# Nanobody design against a four helix bundle protein from Empedobacter stercoris

Target sequence: MNFKLARTEDYGLASQIRRSAESISANIAEGFGKSIINDKVRFYEIAKGSAFETKSHLIYGQKVGYFKEDSINHLFKELNVIIFEINKLKKALKK

Starting nanobody (VHH), numbered sequentially along the chain: QVQLVESGGGLVQAGGSLRLSCAASGYTDDITFMGWFRQAPGKEREGVAAMFFATNLLLYADSVKGRFTISRDKGKNTVYLQMDSLKPEDTATYYCAAISSESADSSSFQWGQGTQVTVSS

Co-folded model of the target and the binder:
């Protein structure tokens, strides 16, 4: 997952967005590699939490003027797709 | 609805390579995830490598990172698993899987019949 959110600004916000976004893919991969279903679900829930955290940081950045609305709408759509796909993956495990 | 056909399995010496293919047919328009799972005798089925089509997010189990590569033909619902530097512990039946539902509540894996990979010492 590639986010090019904060250009050259070295604010704590840009660093937080990068970390939480990277945590999404890292936790999906961790869960995917587990054998035990409950372990998989635990990591997928962490990944979803990271996705919501990323959305929260983006909303804050928009409100304080760091980001234009048009530039973050695409990222919101992508994050929502990822959350939906995680939910589908979790549901498929329980069948 | 969706049919998955694996190919490319076989017997190979440790350190060798194999390439698995999985072709999806039928109602493939709703496929959003395809990947590879494996199951050795007496073990639980585990994820090996997978891809989300919408984001191109690639997933690898830690045990195969750097050795296995998942890829996809654009415009087709065919995924490949390139397996390099094979080890005896990679011996398993390899299954292709897809998720092809618009709703999380109706989501289920569609599975292939599996292809055997055997890695000898």
């Amino acid at each position: 997952m590639n986010f090019k959110l904060a250009r050259t600004e070295d604010y704590g916000l840009a660093s937080q967005i990068r970390r939480s976004a990277e945590s999404i893919s890292a936790n999906i991969a961790e869960g995917f590699g587990k054998s035990i279903i409950n372990d998989k679900v635990r990591f997928y829930e962490i990944a979803k939490g990271s996705a919501f955290e990323t959305k929260s940081h983006l909303i804050y950045g928009q409100k304080v003027g760091y980001f234009k609305e048009d530039s973050i709408n695409h990222l919101f759509k992508e994050l929502n797709v990822i959350i939906f796909e995680i939910n589908k993956l979790k549901k498929a495990l329980k069948k | 609805q969706v049919q998955l056909v694996e190919s490319g399995g076989g017997l190979v010496q440790a350190g060798g390579s194999l390439r698995l293919s999985c072709a999806a047919s039928g109602y493939t328009d709703d496929i959003t995830f395809m990947g590879w799972f494996r199951q050795a005798p007496g073990k639980e089925r585990e994820g090996v490598a997978a891809m989300f089509f919408a984001t191109n997010l690639l997933l690898y189990a830690d045990s195969v990172k750097g050795r296995f590569t998942i890829s996809r033909d654009k415009g087709k619902n065919t995924v490949y698993l390139q397996m390099d530097s094979l080890k005896p512990e990679d011996t398993a039946t390899y299954y292709c899987a897809a998720i092809s539902s618009e709703s999380a509540d109706s989501s289920s894996f569609q599975w292939g019949q599996g292809t055997q990979v055997t890695v000898s010492s």

All structures and effects described here come from a structural model and are predictions that no experiment has verified.

## CDR contacts around the target's K88 and F32

The first variant replaces A104, a binder CDR3 residue resting against the target's N87 and K88, with glutamine. A104Q is likely a wash. The longer side chain reaches target F84 and hydrogen bonds to N87, but these additions bring no clear benefit. The starting design remains the template, the best design so far and the base for further replacements.

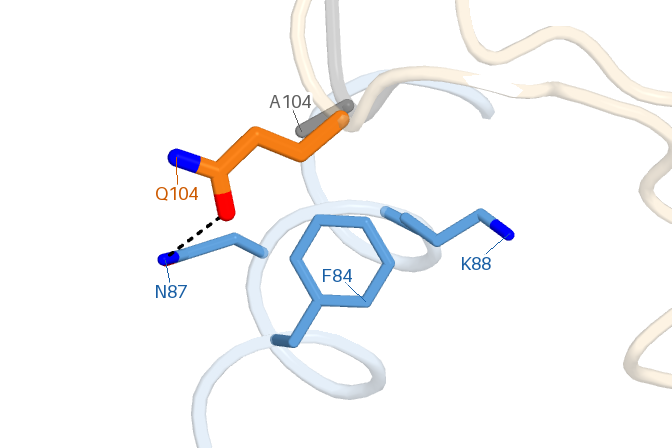
A104Q beside target F84, N87 and K88, with the old side chain gray, the new one orange and the target's residues blue. Each close-up shows one of several predicted models, with close polar atoms joined by dashes; only those that persist from model to model count as bonds in the text.

L59 in CDR2 lies against the target's I28, A29 and F32, while S108 in CDR3 touches target K95. Note on L59V with S108T: predicted binding goes down. V59 keeps the same partners, T108 has no lasting contact, and the hydrogen bond from binder T32 to target K88 disappears. The shorter valine may cover its patch less fully, though either replacement could be responsible.

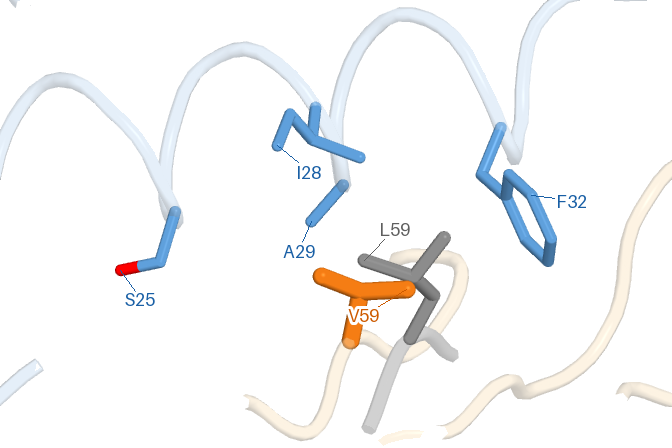
L59V with target S25, I28, A29 and F32.

F33M changes the CDR1 ring that packs against target L89, and A104D puts an acid beside target N87 and K88. Once both are introduced, the modelled interaction weakens. The model cannot place the binder reliably, so there are no new contacts to read. Trading a rigid ring for flexible methionine may matter, but the aspartate's effect is not separable.

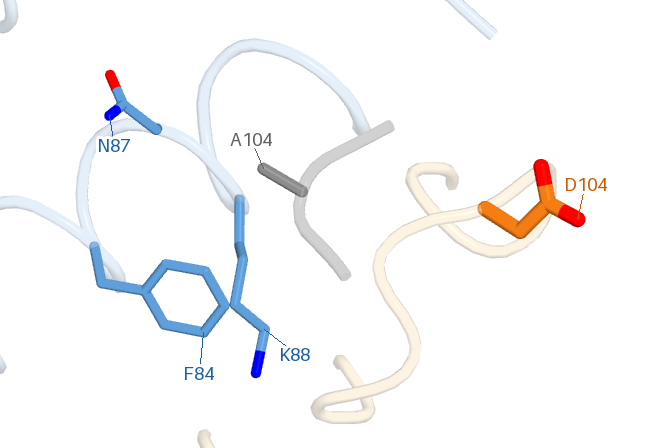
A104D laid onto the template's pose, near target F84, N87 and K88.

## CDR2 and CDR3 along the target's E85 to K95

F52 in CDR2 rests on target E85, and S107 in CDR3 touches target K88 while making a backbone hydrogen bond to K95. The F52L and S107P variant's predicted affinity for the target increases, and it becomes the template. L52 still meets E85, and the backbone bond at position 107 moves to K88. Binder L57 gains contact with target I28, while binder T32 loses its bond to K88. Proline may steady CDR3 and leucine may let CDR2 settle differently, but neither is tested alone.

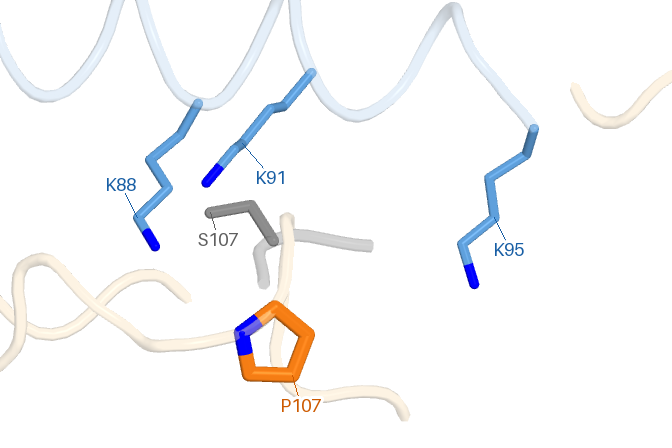
S107P with target K88, K91 and K95.

In this template's CDR3, S101 has no persistent partner and S108 lies against target K91. S101Y with S108V is likely a major setback. No dependable binding arrangement emerges. Two bulkier, greasier side chains may disturb the loop's shape.

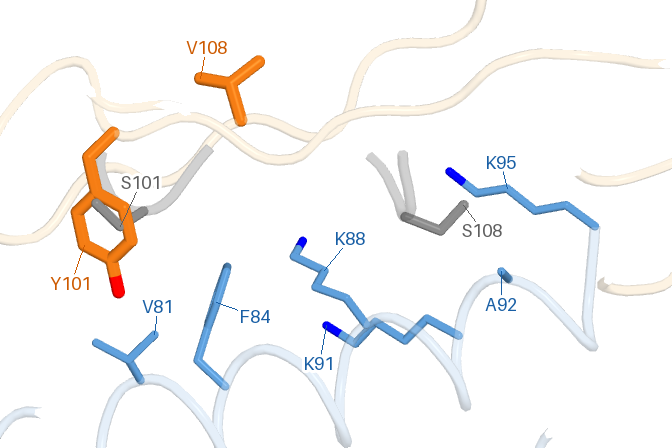
S101Y and S108V near target F84, K88, K91 and K95.

The next variant pairs F33M, at the ring contacting target L89, with S106A, at a CDR3 serine that only grazes target K88. Note on this pair: expected binding goes down sharply. The binder's placement becomes uncertain. Both variants containing M33 fare poorly, which casts suspicion on it, although each carries a second change.

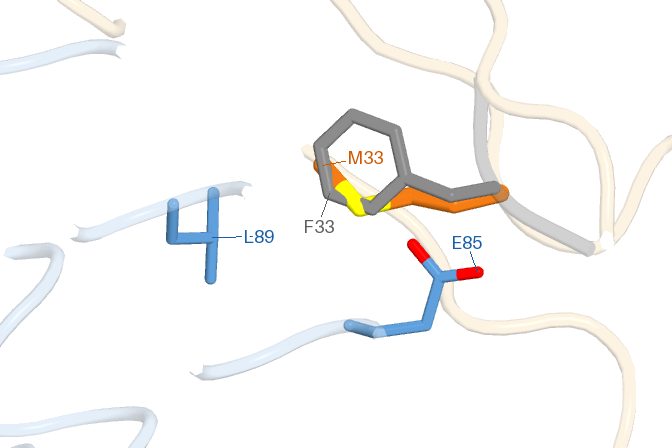
F33M with target E85 and L89.

F109 in CDR3 covers the target's L89 and A92. Once F109A is introduced, the computed interaction weakens. Alanine only brushes A92. Binder T32 regains its bond to target K88, framework F37 reaches target L93, and binder P107 leans on K88, yet these gains apparently cannot make up for the missing ring.

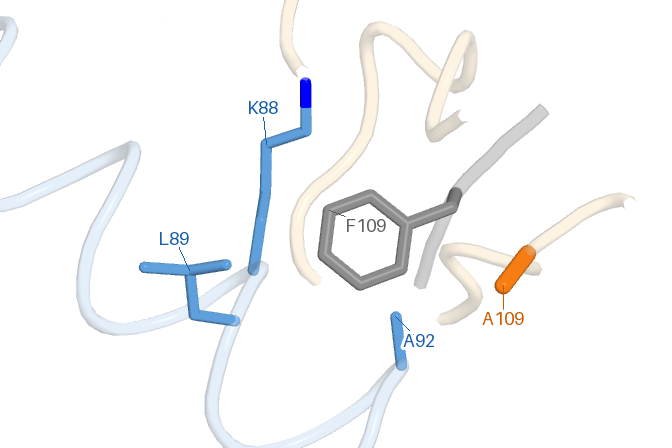
F109A with target K88, L89 and A92.

L52F restores the original ring beside target E85, and S108Y enlarges the serine next to target K91. This variant's predicted affinity is roughly maintained, and the template stays. F52 touches target I28 as well as E85, and Y108 lies against target K95. The T32 bond returns, framework E44 meets target S35 and binder P107 packs against K88, but binder L57 leaves target S25 and I28. The gains and losses may cancel.

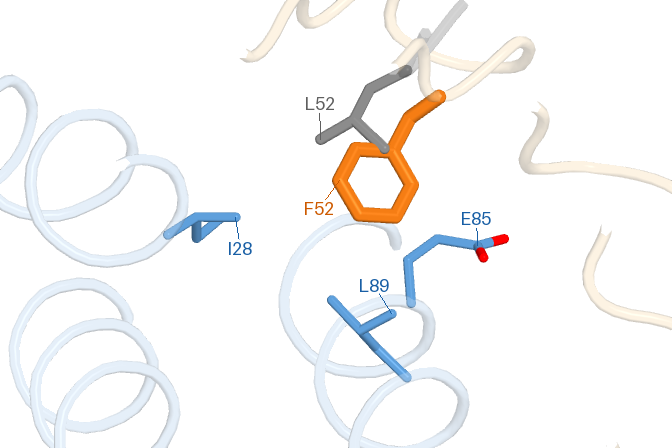
L52F with target I28, E85 and L89.

## The hydrophobic patches at the target's F32 and L89

L59F puts a ring in place of the CDR2 leucine that sits on the target's I28, A29 and F32. It is likely a severe setback. The model finds no convincing complex. Both residues are hydrophobic, so size or shape is the probable problem: this site seems to suit leucine closely.

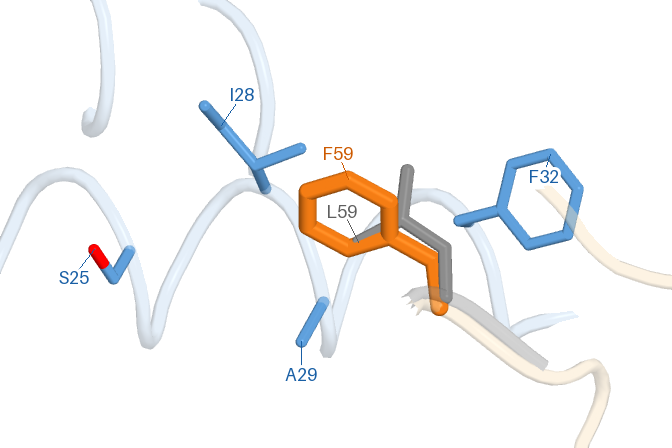
L59F laid onto the template's pose, against target S25, I28, A29 and F32.

L52D replaces the leucine beside target E85, and F109W enlarges the ring over target L89 and A92. Note on L52D with F109W: predicted binding drops steeply. The binder has no well-defined position. Aspartate could repel E85, and tryptophan could be too broad for its site; either might be enough.

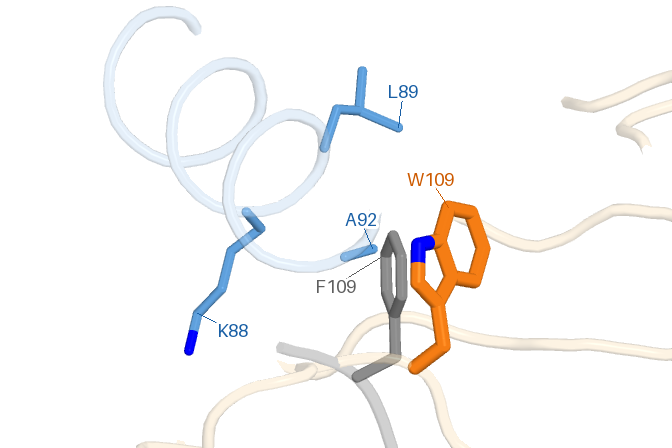
F109W with target K88, L89 and A92.

L57 in CDR2 contacts the target's S25 and I28. Once L57N is introduced, the modelled interaction weakens greatly. No trustworthy pose remains. Asparagine is close to leucine in size but polar, which suggests that a nonpolar surface against I28 is what counts.

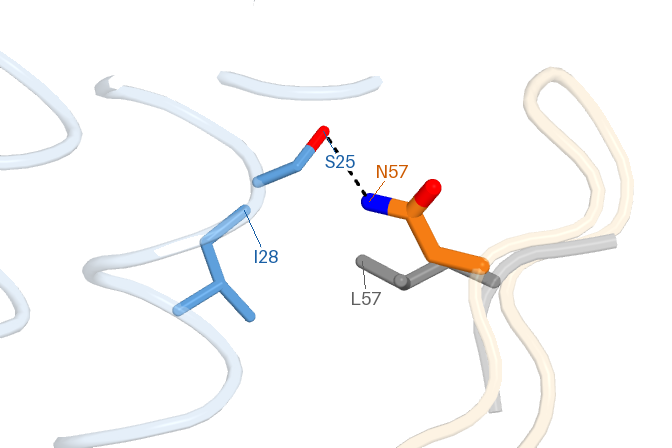
L57N with target S25 and I28.

A50 in CDR2 sits against target F32, while S100 in CDR3 makes only a glancing contact with target F84. The A50D and S100N variant's expected affinity decreases markedly. The model does not settle on a complex. Burying a charge against the F32 ring is a plausible cause, though N100 may contribute.

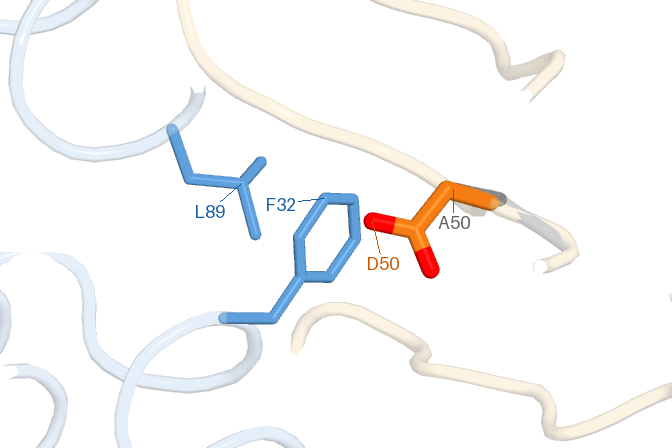
A50D laid onto the template's pose, near target F32 and L89.

F109L swaps the ring over target L89 and A92 for a branched hydrophobic side chain. It is likely a large setback. The binder can no longer be positioned with confidence, suggesting that hydrophobicity alone is insufficient here. The contacts do not explain why leucine fares worse than the smaller alanine.

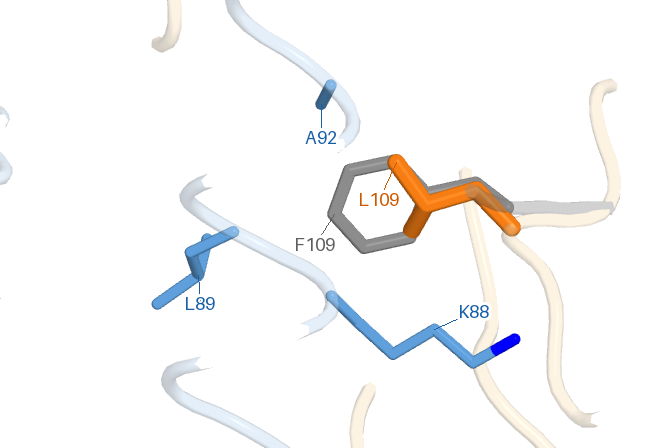
F109L laid onto the template's pose, near target K88, L89 and A92.

F33V shrinks the CDR1 residue that meets target L89, with no accompanying change. Note on F33V: computed binding goes down substantially. The pose is unreliable, as in both M33 variants. The broad phenylalanine ring probably supplies packing that neither nonaromatic side chain reproduces.

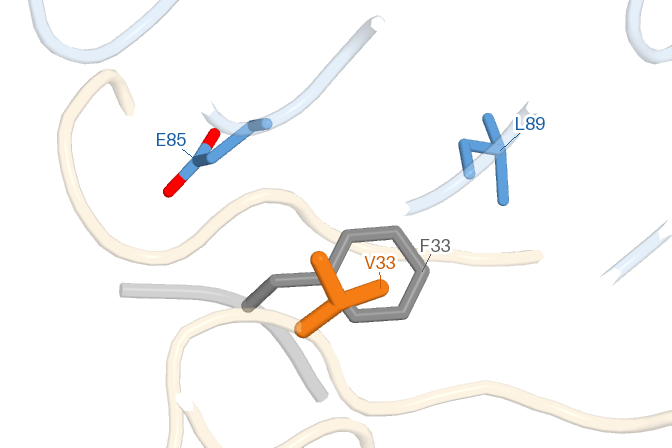
F33V with target E85 and L89.

L52R puts a positive charge beside target E85, and L59D puts a negative one on the target's I28, A29 and F32. Once both are introduced, the predicted interaction becomes much weaker. No credible arrangement appears. Arginine could in principle pair with E85, but its bulk, or the cost of burying aspartate on a hydrophobic patch, may outweigh that.

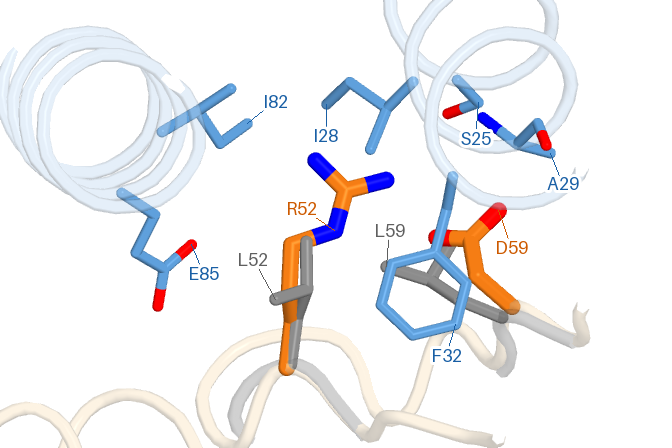
L59D and L52R laid onto the template's pose, near target I28, A29, F32 and E85.

## Loop contacts near the target's F84, E85 and A92

S100K and S101F enlarge two CDR3 serines, the first just skimming target F84 and the second lacking a regular partner. This variant's modelled affinity decreases dramatically. Its placement is unresolved. Lysine might be repelled by target K88, or these serines might support the loop's shape despite touching so little.

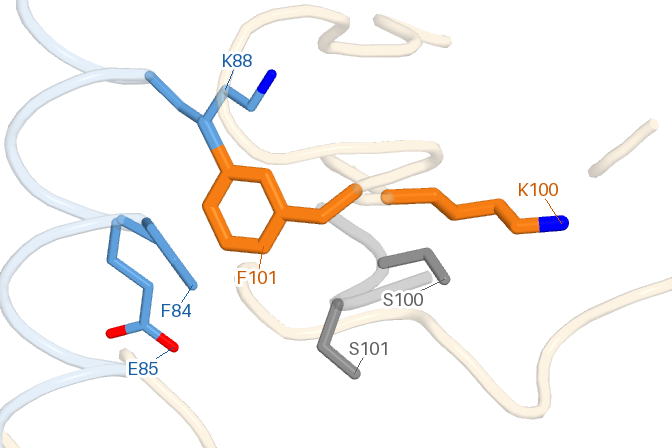
S100K and S101F near target F84, E85 and K88.

T55S removes a methyl group from a CDR2 residue that makes only faint contact with target I82. It is likely an improvement, and the variant becomes the template. S55 hydrogen bonds to target E85 through both its backbone and its side chain. Binder A54 now packs against E85 too, and binder L52 reaches target L89. Losing the methyl may let the loop close around the carboxylate, a good acceptor for hydroxyl and backbone NH groups.

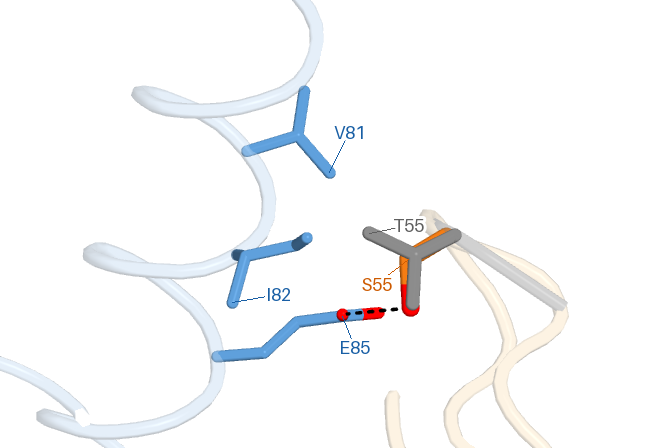
T55S with target V81, I82 and E85, the earlier binder laid onto the variant's pose.

F109, which now lies over the target's A92 and L93, gains a hydroxyl in F109Y. Note on F109Y: predicted binding stays about level, so the template keeps F109. Tyrosine retains the A92 contact but not the one with L93. Preserving the six-membered ring probably explains why it is tolerated where alanine and leucine are not.

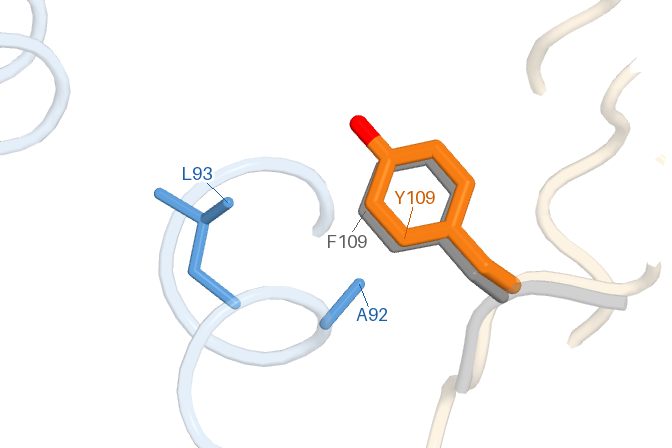
F109Y with target A92 and L93.

I99 in CDR3 packs against the target's L89 and A92, while S108 lightly touches target A92 and K95. Once I99E and S108N are introduced, the computed interaction weakens drastically. E99 forms a salt bridge with target K88, N108 holds no stable contact, and the binder shifts. Binder D62 and S103 gain backbone hydrogen bonds to target G33 and K88 respectively, but binder F33 and F37 leave target F32, and binder A54 leaves E85. The new polar contacts probably cannot repay the lost packing, though the two replacements are not tested separately.

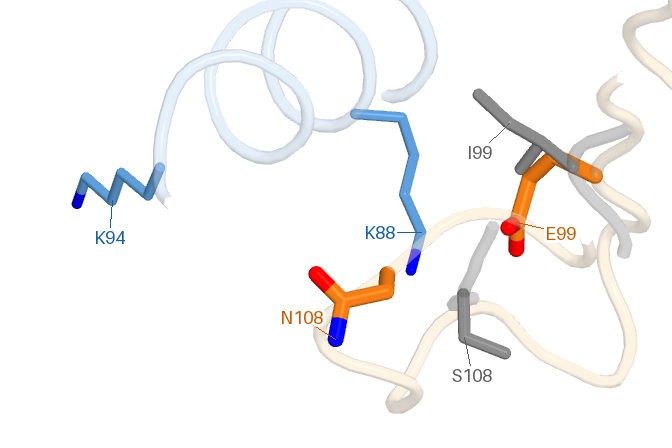
I99E and S108N near target K88 and K94, the earlier binder laid onto the variant's pose.

## The whole interface

The best design carries F52L, T55S and S107P. It is predicted to bind far better than the starting nanobody, with moderate confidence in the modelled interface.

Final sequence: QVQLVESGGGLVQAGGSLRLSCAASGYTDDITFMGWFRQAPGKEREGVAAMLFASNLLLYADSVKGRFTISRDKGKNTVYLQMDSLKPEDTATYYCAAISSESADSPSFQWGQGTQVTVSS

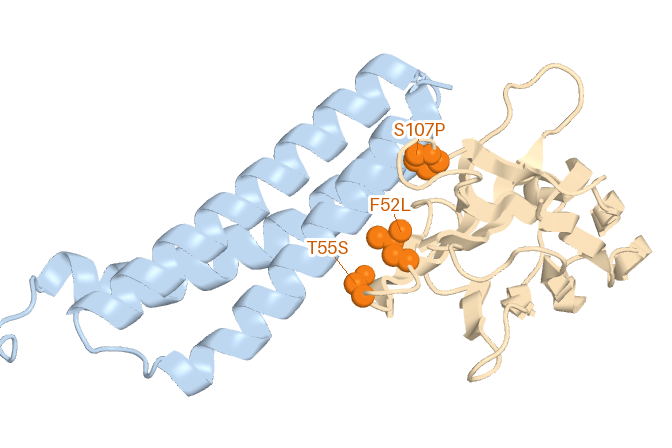
The final complex, with the target pale blue, the binder pale orange and side chains that differ from the start as orange spheres.

## What this target wants from a binder

The predictions favor close hydrophobic cover of two target patches. The one formed by I28, A29 and F32 takes leucines at binder positions 57 and 59, with A50 and framework F37 against F32. The one formed by L89, A92 and L93 takes binder I99 and a phenylalanine or tyrosine at 109. Binder F33 spans both patches and appears to need its ring.

At target E85, the predictions favor a small hydrogen bond donor, serine, at binder position 55, with leucine or perhaps phenylalanine at 52. Proline at 107 suits the stretch beside target K88 and K91, although its benefit is seen only together with F52L.

The predictions argue against polarity at binder position 57, a phenylalanine at 59, and loss of the rings at 33 or 109. Charges at 50, 52, 59 or 99 and larger residues at 100 or 101 also look unfavorable, on evidence from paired replacements only. An added hydrogen bond or salt bridge is not sufficient in itself, and the one clear predicted gain from such bonds comes with the hydrophobic packing intact.